Designing a minibinder against a Bacteroidota Activator of Hsp90 ATPase 1 family protein

The target is an Activator of Hsp90 ATPase 1 family protein from Bacteroidota, possibly a single domain of it. Its site is formed mainly by helices, bordered by a strand and several loops, and the 63-residue binder lies against it with two helices.

Target sequence: MIIRQNNYELRMPNYEFSNHPKRIEKSILIQDSPAKIWEYLTNPDLMKQWMGDPEMNIEVITDWKVGNPFGIKGFHHLQFENKGTILQFEPEKIFQYEYLSSMSNLADTPENHTMITFNLVPKAEKTELIVEAENFPSKIIYKHLEFYWNGTVTLLKNLIEKDSLQDI

Starting binder: MSRELERQLDDIMIETLEELKEKYEAGEISKEAAARLLRLFFQFVFFQGYQVSRFEEEERRRR

Co-folded model of the target and the binder:
Amino acid sequence: MIIRQNNYELRMPNYEFSNHPKRIEKSILIQDSPAKIWEYLTNPDLMKQWMGDPEMNIEVITDWKVGNPFGIKGFHHLQFENKGTILQFEPEKIFQYEYLSSMSNLADTPENHTMITFNLVPKAEKTELIVEAENFPSKIIYKHLEFYWNGTVTLLKNLIEKDSLQDI
Amino acid sequence: MSRELERQLDDIMIETLEELKEKYEAGEISKEAAARLLRLFFQFVFFQGYQVSRFEEEERRRR
């Protein structure tokens, strides 16, 4: 009986275990220039190759102007849409946007927005791609984005480096 | 596929299922919407897991 009454550790540890990080950072070294990587981040025809499964028919909707919409649409069993805004856009250096996905089933309010930042850092003949994601309204959104970006940076590296071999 | 990647896939699949089940039981989404969302989330998870698995294999080959 004493052990049952003293099981209050489950409440405190459960609260701390249910918390999730507020920030993700994924970085990867790519054997190519900032210019080539920038093309993959901002050319819709190339973005379709890494943003999701090819069968999702990804559509990129933006004019690349700070303060203007950054939209992504796709379909796989149902239509999904990321509605966002461009926050920073400095060619070959930084691209930042915020968004909310329809997949979250959350109201479109500022506290539910996730911010994504791409930074390109020259490292001699390589470039470090740094992807940051910030603000997750739920643990499951955090887990999905952590998994998504872990996979996506490896896909970007493979696509870009394969393309560069063909250019040689 | 690495054991760590397999564990990550299992964990995110179960957690996604639990989240969507809770939402439809609470009336926040319909059963049909929950099922379609599950398919979409799983498609993303499988796509990304495949990319990581290929990357890990190619890194071993380069060494």

All structures and outcomes here come from computation, and no affinity has been measured. Each variant substitutes binder residues in the reference, the best design so far, and is compared with it.

The first variant has glutamine in place of Phe44 and alanine in place of Val45, both in helix 2. Phe44 sits among the target's Met56, Phe80, Met103 and Tyr148, while Val45 touches its Phe147. Predicted affinity falls. Gln44 only grazes Tyr148, Ala45 has no stable contact, and the binder shifts. Smaller, less hydrophobic side chains probably leave this surface poorly filled.

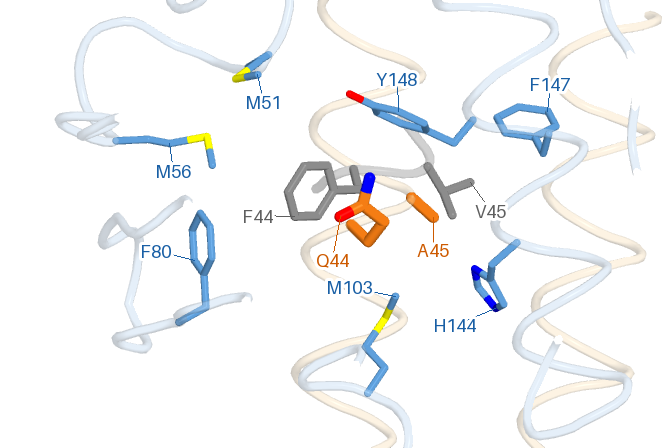
Gln44 and Ala45 near the target's Met56, Phe80, Met103, Phe147 and Tyr148, with old side chains gray, new ones orange and target residues blue. Dashes in these pictures mark polar contacts in a single prediction; only those that persist from model to model count as bonds in the text.

Tyrosine in place of Leu5 alters a helix 1 residue resting on the target's Phe147. Computed binding goes down. Tyr5 keeps that contact, while helix 2 loses some of its own and gains another, so there is no clear local cause.

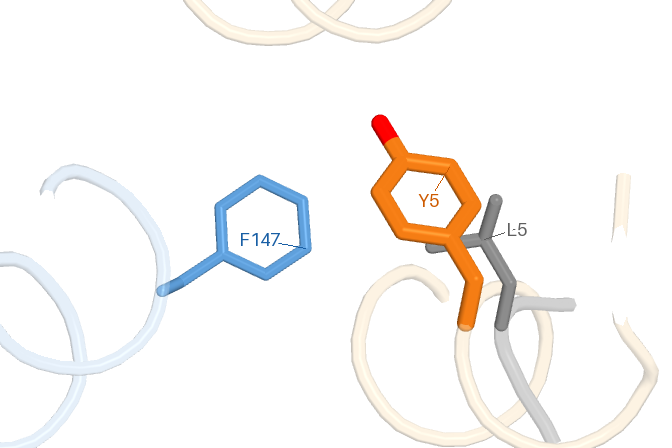
Tyrosine in place of Leu5, beside the target's Phe147.

Methionine in place of Leu9, in helix 1, comes with tyrosine in place of Arg39, in helix 2. The old residues touch the target's Phe147 and His77, respectively. Predicted affinity rises, and this becomes the reference. Both keep their partners. Flexible methionine may fit the phenyl ring well, and tyrosine offers histidine an aromatic face, but their contributions cannot be separated.

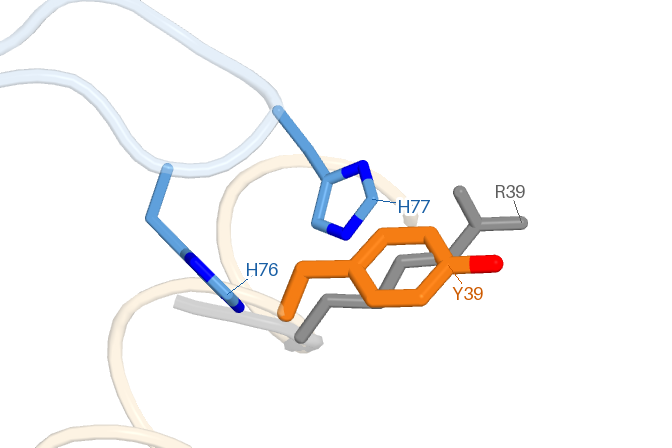
Tyrosine in place of Arg39, with the target's His76 and His77.

Phenylalanine in place of Leu5 and arginine in place of Ile12 change two neighbors of the target's Phe147; Ile12 also meets its His144. Predicted affinity is far lower, and no reliable binding mode emerges. Arginine may be ill suited to a hydrophobic contact near the target's positive Lys143, though it is not tested alone.

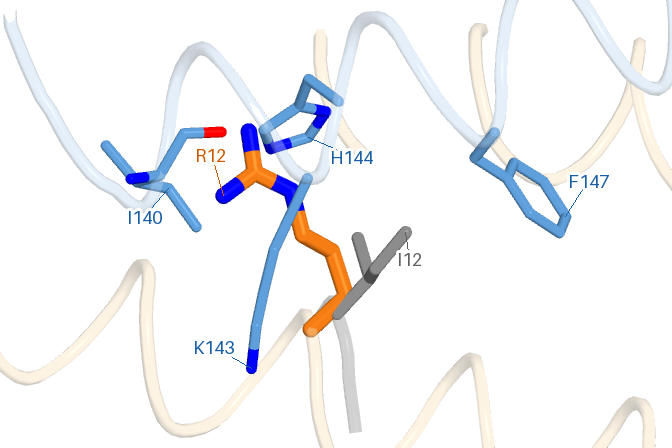
Arginine in place of Ile12, overlaid on the earlier pose near the target's Ile140, Lys143, His144 and Phe147.

The next variant carries glutamine in place of Met9, which touches the target's Phe147, and phenylalanine in place of Leu40, which nestles among its His76, Leu78, Phe80 and Met103. Computed binding goes down sharply. Gln9 still reaches Phe147, but Phe40 loses Leu78, and the binder's Phe41 and Phe44 both lose Met103. A ring at 40 may crowd its neighbors, and the more polar residue at 9 may add to the cost.

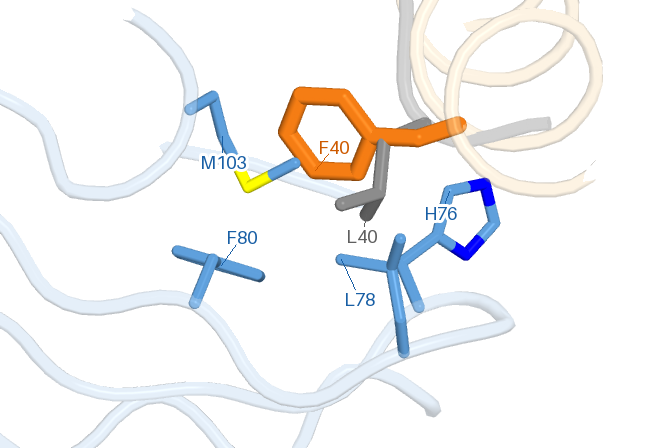
Phenylalanine in place of Leu40, among the target's His76, Leu78, Phe80 and Met103.

Leucine in place of Phe41 is paired with arginine in place of Glu58. Phe41 spans the target's Met103 and His144, whereas Glu58 only brushes its Asn158 and Lys162. The pair is predicted to diminish binding. Arg58 gains a hydrogen bond to the target's Asn158 and a salt bridge to its Glu161, but Leu41 no longer reaches Met103. The lost packing plausibly outweighs polar contacts at the edge.

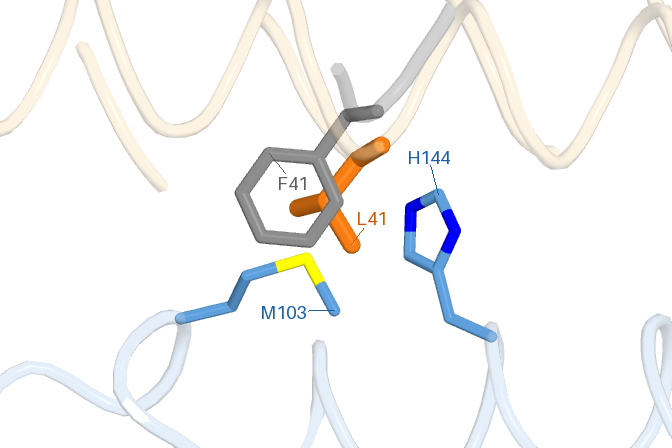
Leucine in place of Phe41, with the target's Met103 and His144.

Tyrosine in place of Leu40 is tried alone, at the position between the target's His76, Leu78, Phe80 and Met103. Predicted affinity is lower. Tyr40 keeps only Phe80 and Met103, the binder moves, and its Phe41 and Phe44 again come away from Met103. Both aromatic replacements thus suggest a space better shaped for leucine.

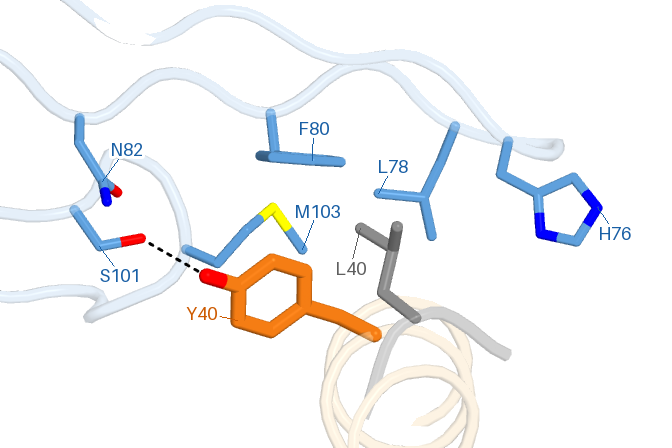
Tyrosine in place of Leu40, with the target's His76, Leu78, Phe80 and Met103.

In helix 1, proline in place of Met9 and lysine in place of Glu19 alter contacts with the target's Phe147 and Ile140, respectively. Predicted affinity falls steeply, and the binder cannot be placed with confidence. Proline lacks the backbone hydrogen that a helix relies on and may distort it, though the charge reversal could also matter.

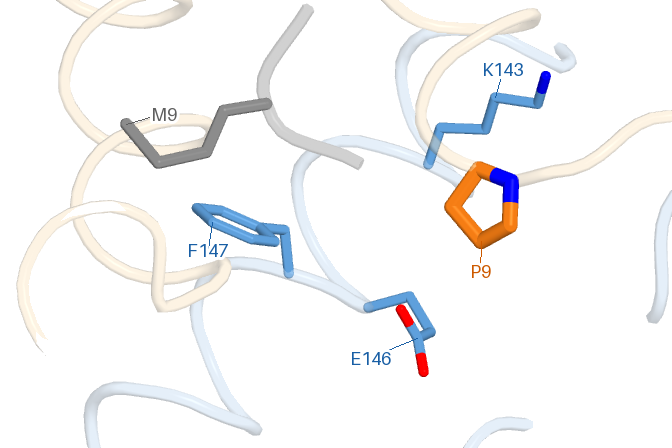
Proline in place of Met9, overlaid on the earlier pose near the target's Lys143, Glu146 and Phe147.

Another variant has glutamate in place of Ile12, which lies against the target's His144 and Phe147, and histidine in place of Leu37, which touches its Met103. Computed binding goes far down, leaving the arrangement uncertain. Both substitutions bring polar groups to hydrophobic contacts, where shedding water is likely to be costly.

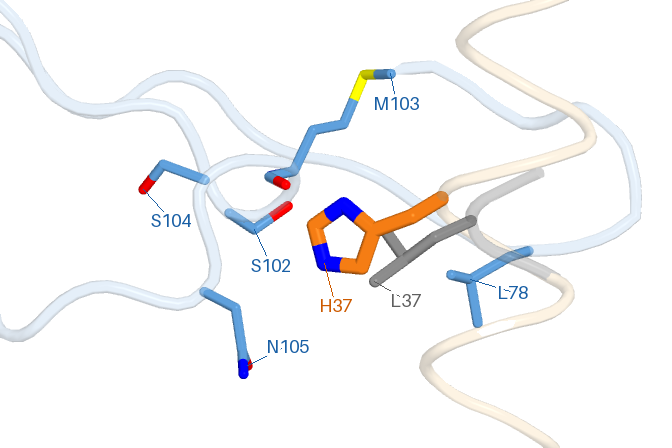
Histidine in place of Leu37, overlaid on the earlier pose near the target's Leu78, Met103 and Asn105.

Histidine in place of Gln8 accompanies tyrosine in place of Arg36. Gln8, in helix 1, skims the target's Phe147, and Arg36, in helix 2, leans on its Leu78. Predicted affinity is much lower. No dependable complex results, and these modest original contacts do not explain so large a loss.

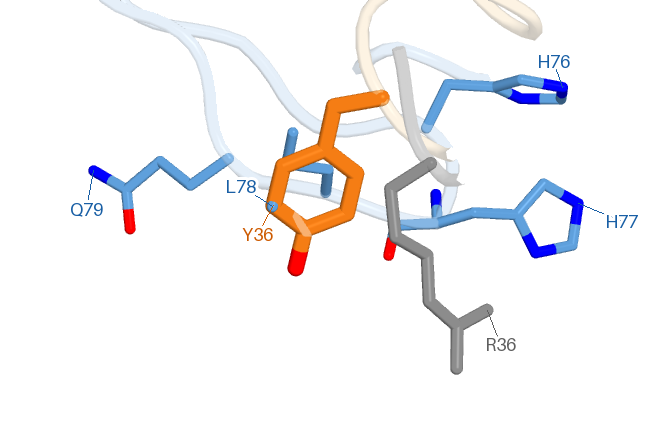
Tyrosine in place of Arg36, overlaid on the earlier pose near the target's His76, His77, Leu78 and Gln79.

Tyrosine in place of Leu5, next to the target's Phe147, is now tried with Met9 and Tyr39 present. Predicted affinity is about the same, and the reference stays. The ring retains the contact but finds no additional partner.

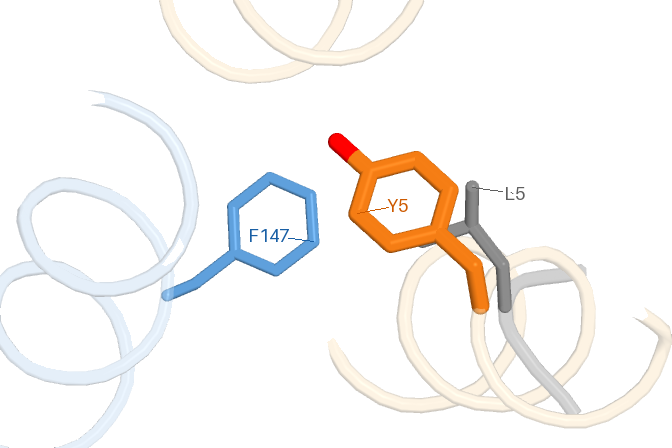
Tyrosine in place of Leu5, with the target's Phe147.

Phenylalanine in place of Leu37 is combined with arginine in place of Phe55. Leu37 touches the target's Met103, and Phe55, late in helix 2, covers its Ile28, Thr154 and Lys157. These substitutions are predicted to diminish binding greatly. Phe37 keeps Met103, while Arg55 keeps Thr154 and hydrogen-bonds to the target's Asn158, losing Ile28 and Lys157. The binder's Leu40 also loses the target's Leu78. Bulk at 37 or charge at 55 could be responsible.

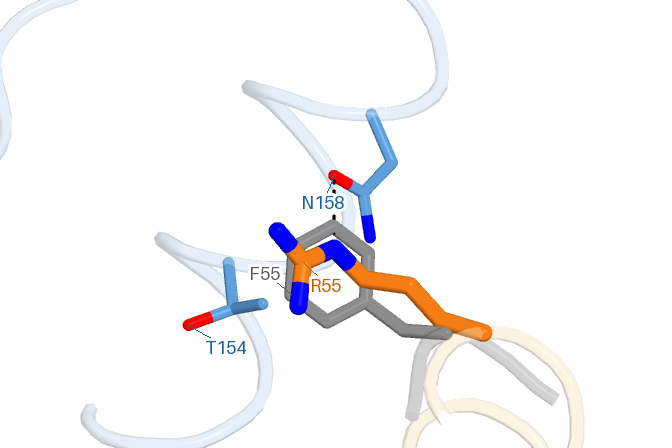
Arginine in place of Phe55, with the old binder overlaid on the new pose near the target's Thr154 and Asn158.

With lysine in place of Glu19 and glutamate in place of Phe41, the affected contacts are with the target's Ile140 and with its Met103 and His144, respectively. Predicted affinity falls a long way, and no trustworthy placement is found. Burying a carboxylate where a phenyl ring sat is a likely cause, although Lys19 has now appeared in two large losses.

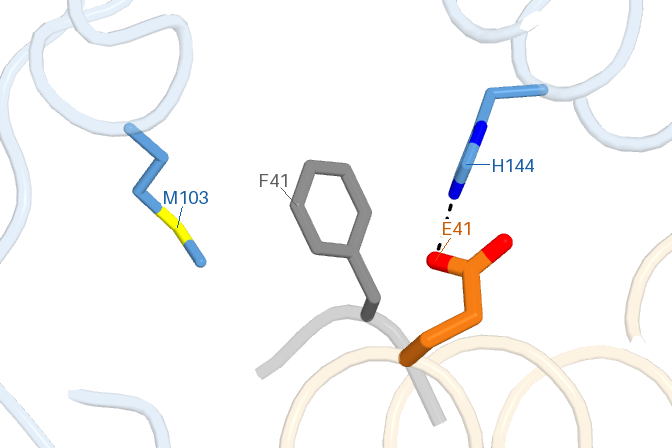
Glutamate in place of Phe41, with the target's Met103 and His144.

Leucine in place of Ile12 reshapes the side chain facing the target's His144 and Phe147. Computed binding goes up, and the substitution is carried forward. Leu12 keeps both contacts and also meets the target's Lys143. Leucine is similarly hydrophobic but branches farther from the backbone, which may improve both the fit and the stability of the helix.

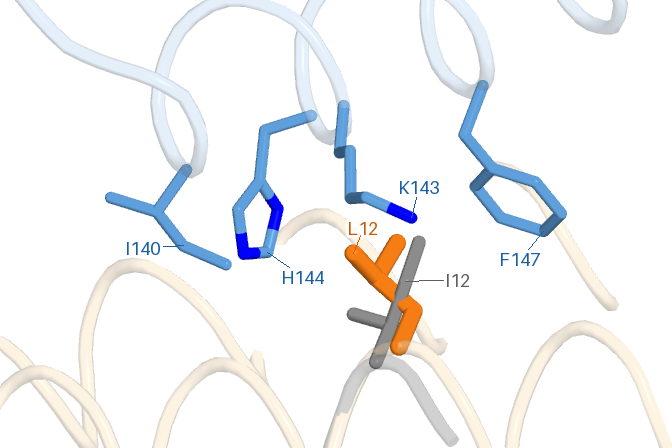
Leucine in place of Ile12, with the target's Ile140, Lys143, His144 and Phe147.

Tyrosine in place of Leu37 and glutamine's larger counterpart, arginine, in place of Gln51 change helix 2 contacts with the target's Met103 and Leu155, respectively. Predicted affinity is lower. Tyr37 adds the target's Ser104 and Asn105, and Arg51 hydrogen-bonds to its Thr152 and Trp50 backbone. However, the binder shifts, so that Leu40 loses the target's Phe80 and Phe44 loses its Met56. The new contacts seem to come at the expense of central packing.

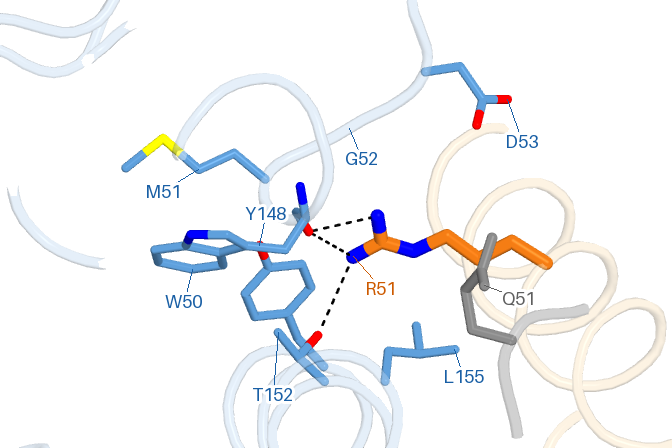
Arginine in place of Gln51, near the target's Trp50, Thr152 and Leu155.

Tyrosine in place of Leu5 returns, again at the target's Phe147 and now alongside Leu12. Computed binding is essentially unchanged, so leucine stays. Tyr5 still touches only Phe147, and across three backgrounds the larger ring brings no evident advantage.

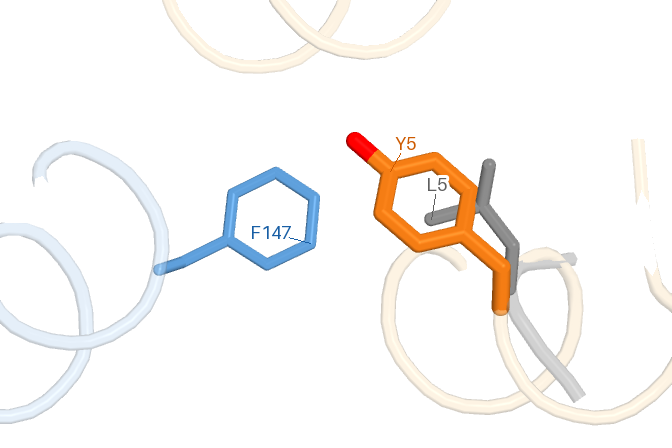
Tyrosine in place of Leu5, next to the target's Phe147.

Aspartate in place of Glu15 comes with methionine in place of Phe55. Glu15, in helix 1, rests against the target's Lys143 and forms a salt bridge with it, while Phe55 touches its Thr154. The pair is predicted to boost binding and becomes the reference. Asp15 preserves the salt bridge, and Met55 reaches the target's Thr154, Leu155 and Asn158. A flexible chain may follow this helical surface better than a ring, though neither substitution is isolated.

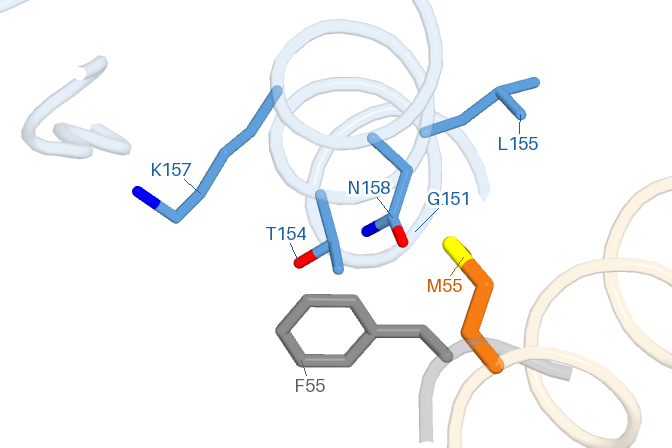
Methionine in place of Phe55, near the target's Thr154, Leu155 and Asn158.

This design is the best overall, carrying Met9, Leu12, Asp15, Tyr39 and Met55. Its interface is modelled with confidence, and its predicted affinity is far higher than that of the starting binder.

Final binder: MSRELERQMDDLMIDTLEELKEKYEAGEISKEAAARLLYLFFQFVFFQGYQVSRMEEEERRRR

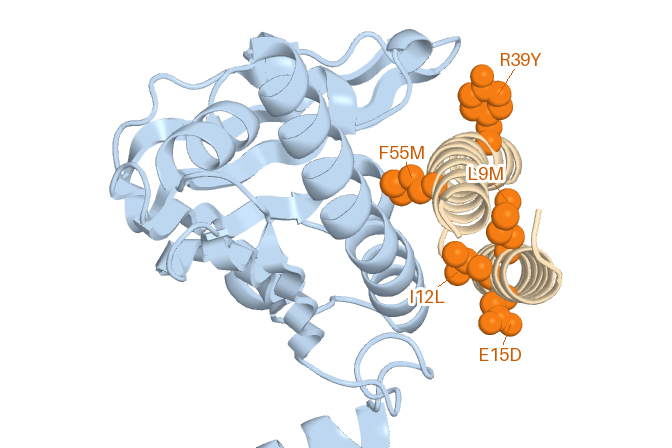
The final complex, with the target pale blue, the binder pale orange and side chains that differ from the start as orange spheres.

The predictions favor a binder whose helix 2 fills the target's hydrophobic surface around Met56, Leu78, Phe80, Met103 and Tyr148, using leucine at 37 and 40 and phenylalanine at 41 and 44. On helix 1, they favor aliphatic side chains at 5, 9 and 12 against the target's Phe147, particularly leucine at 12, with an acidic residue at 15 facing its Lys143. Tyrosine at 39 and methionine at 55 suit the margins, though each was gained as part of a pair.

The predictions weigh against aromatic rings at 37 or 40, polar or charged residues at the hydrophobic positions, and proline within helix 1, with only tyrosine at 40 tested alone. Extra hydrogen bonds at the edge do not appear to make up for lost packing in the center.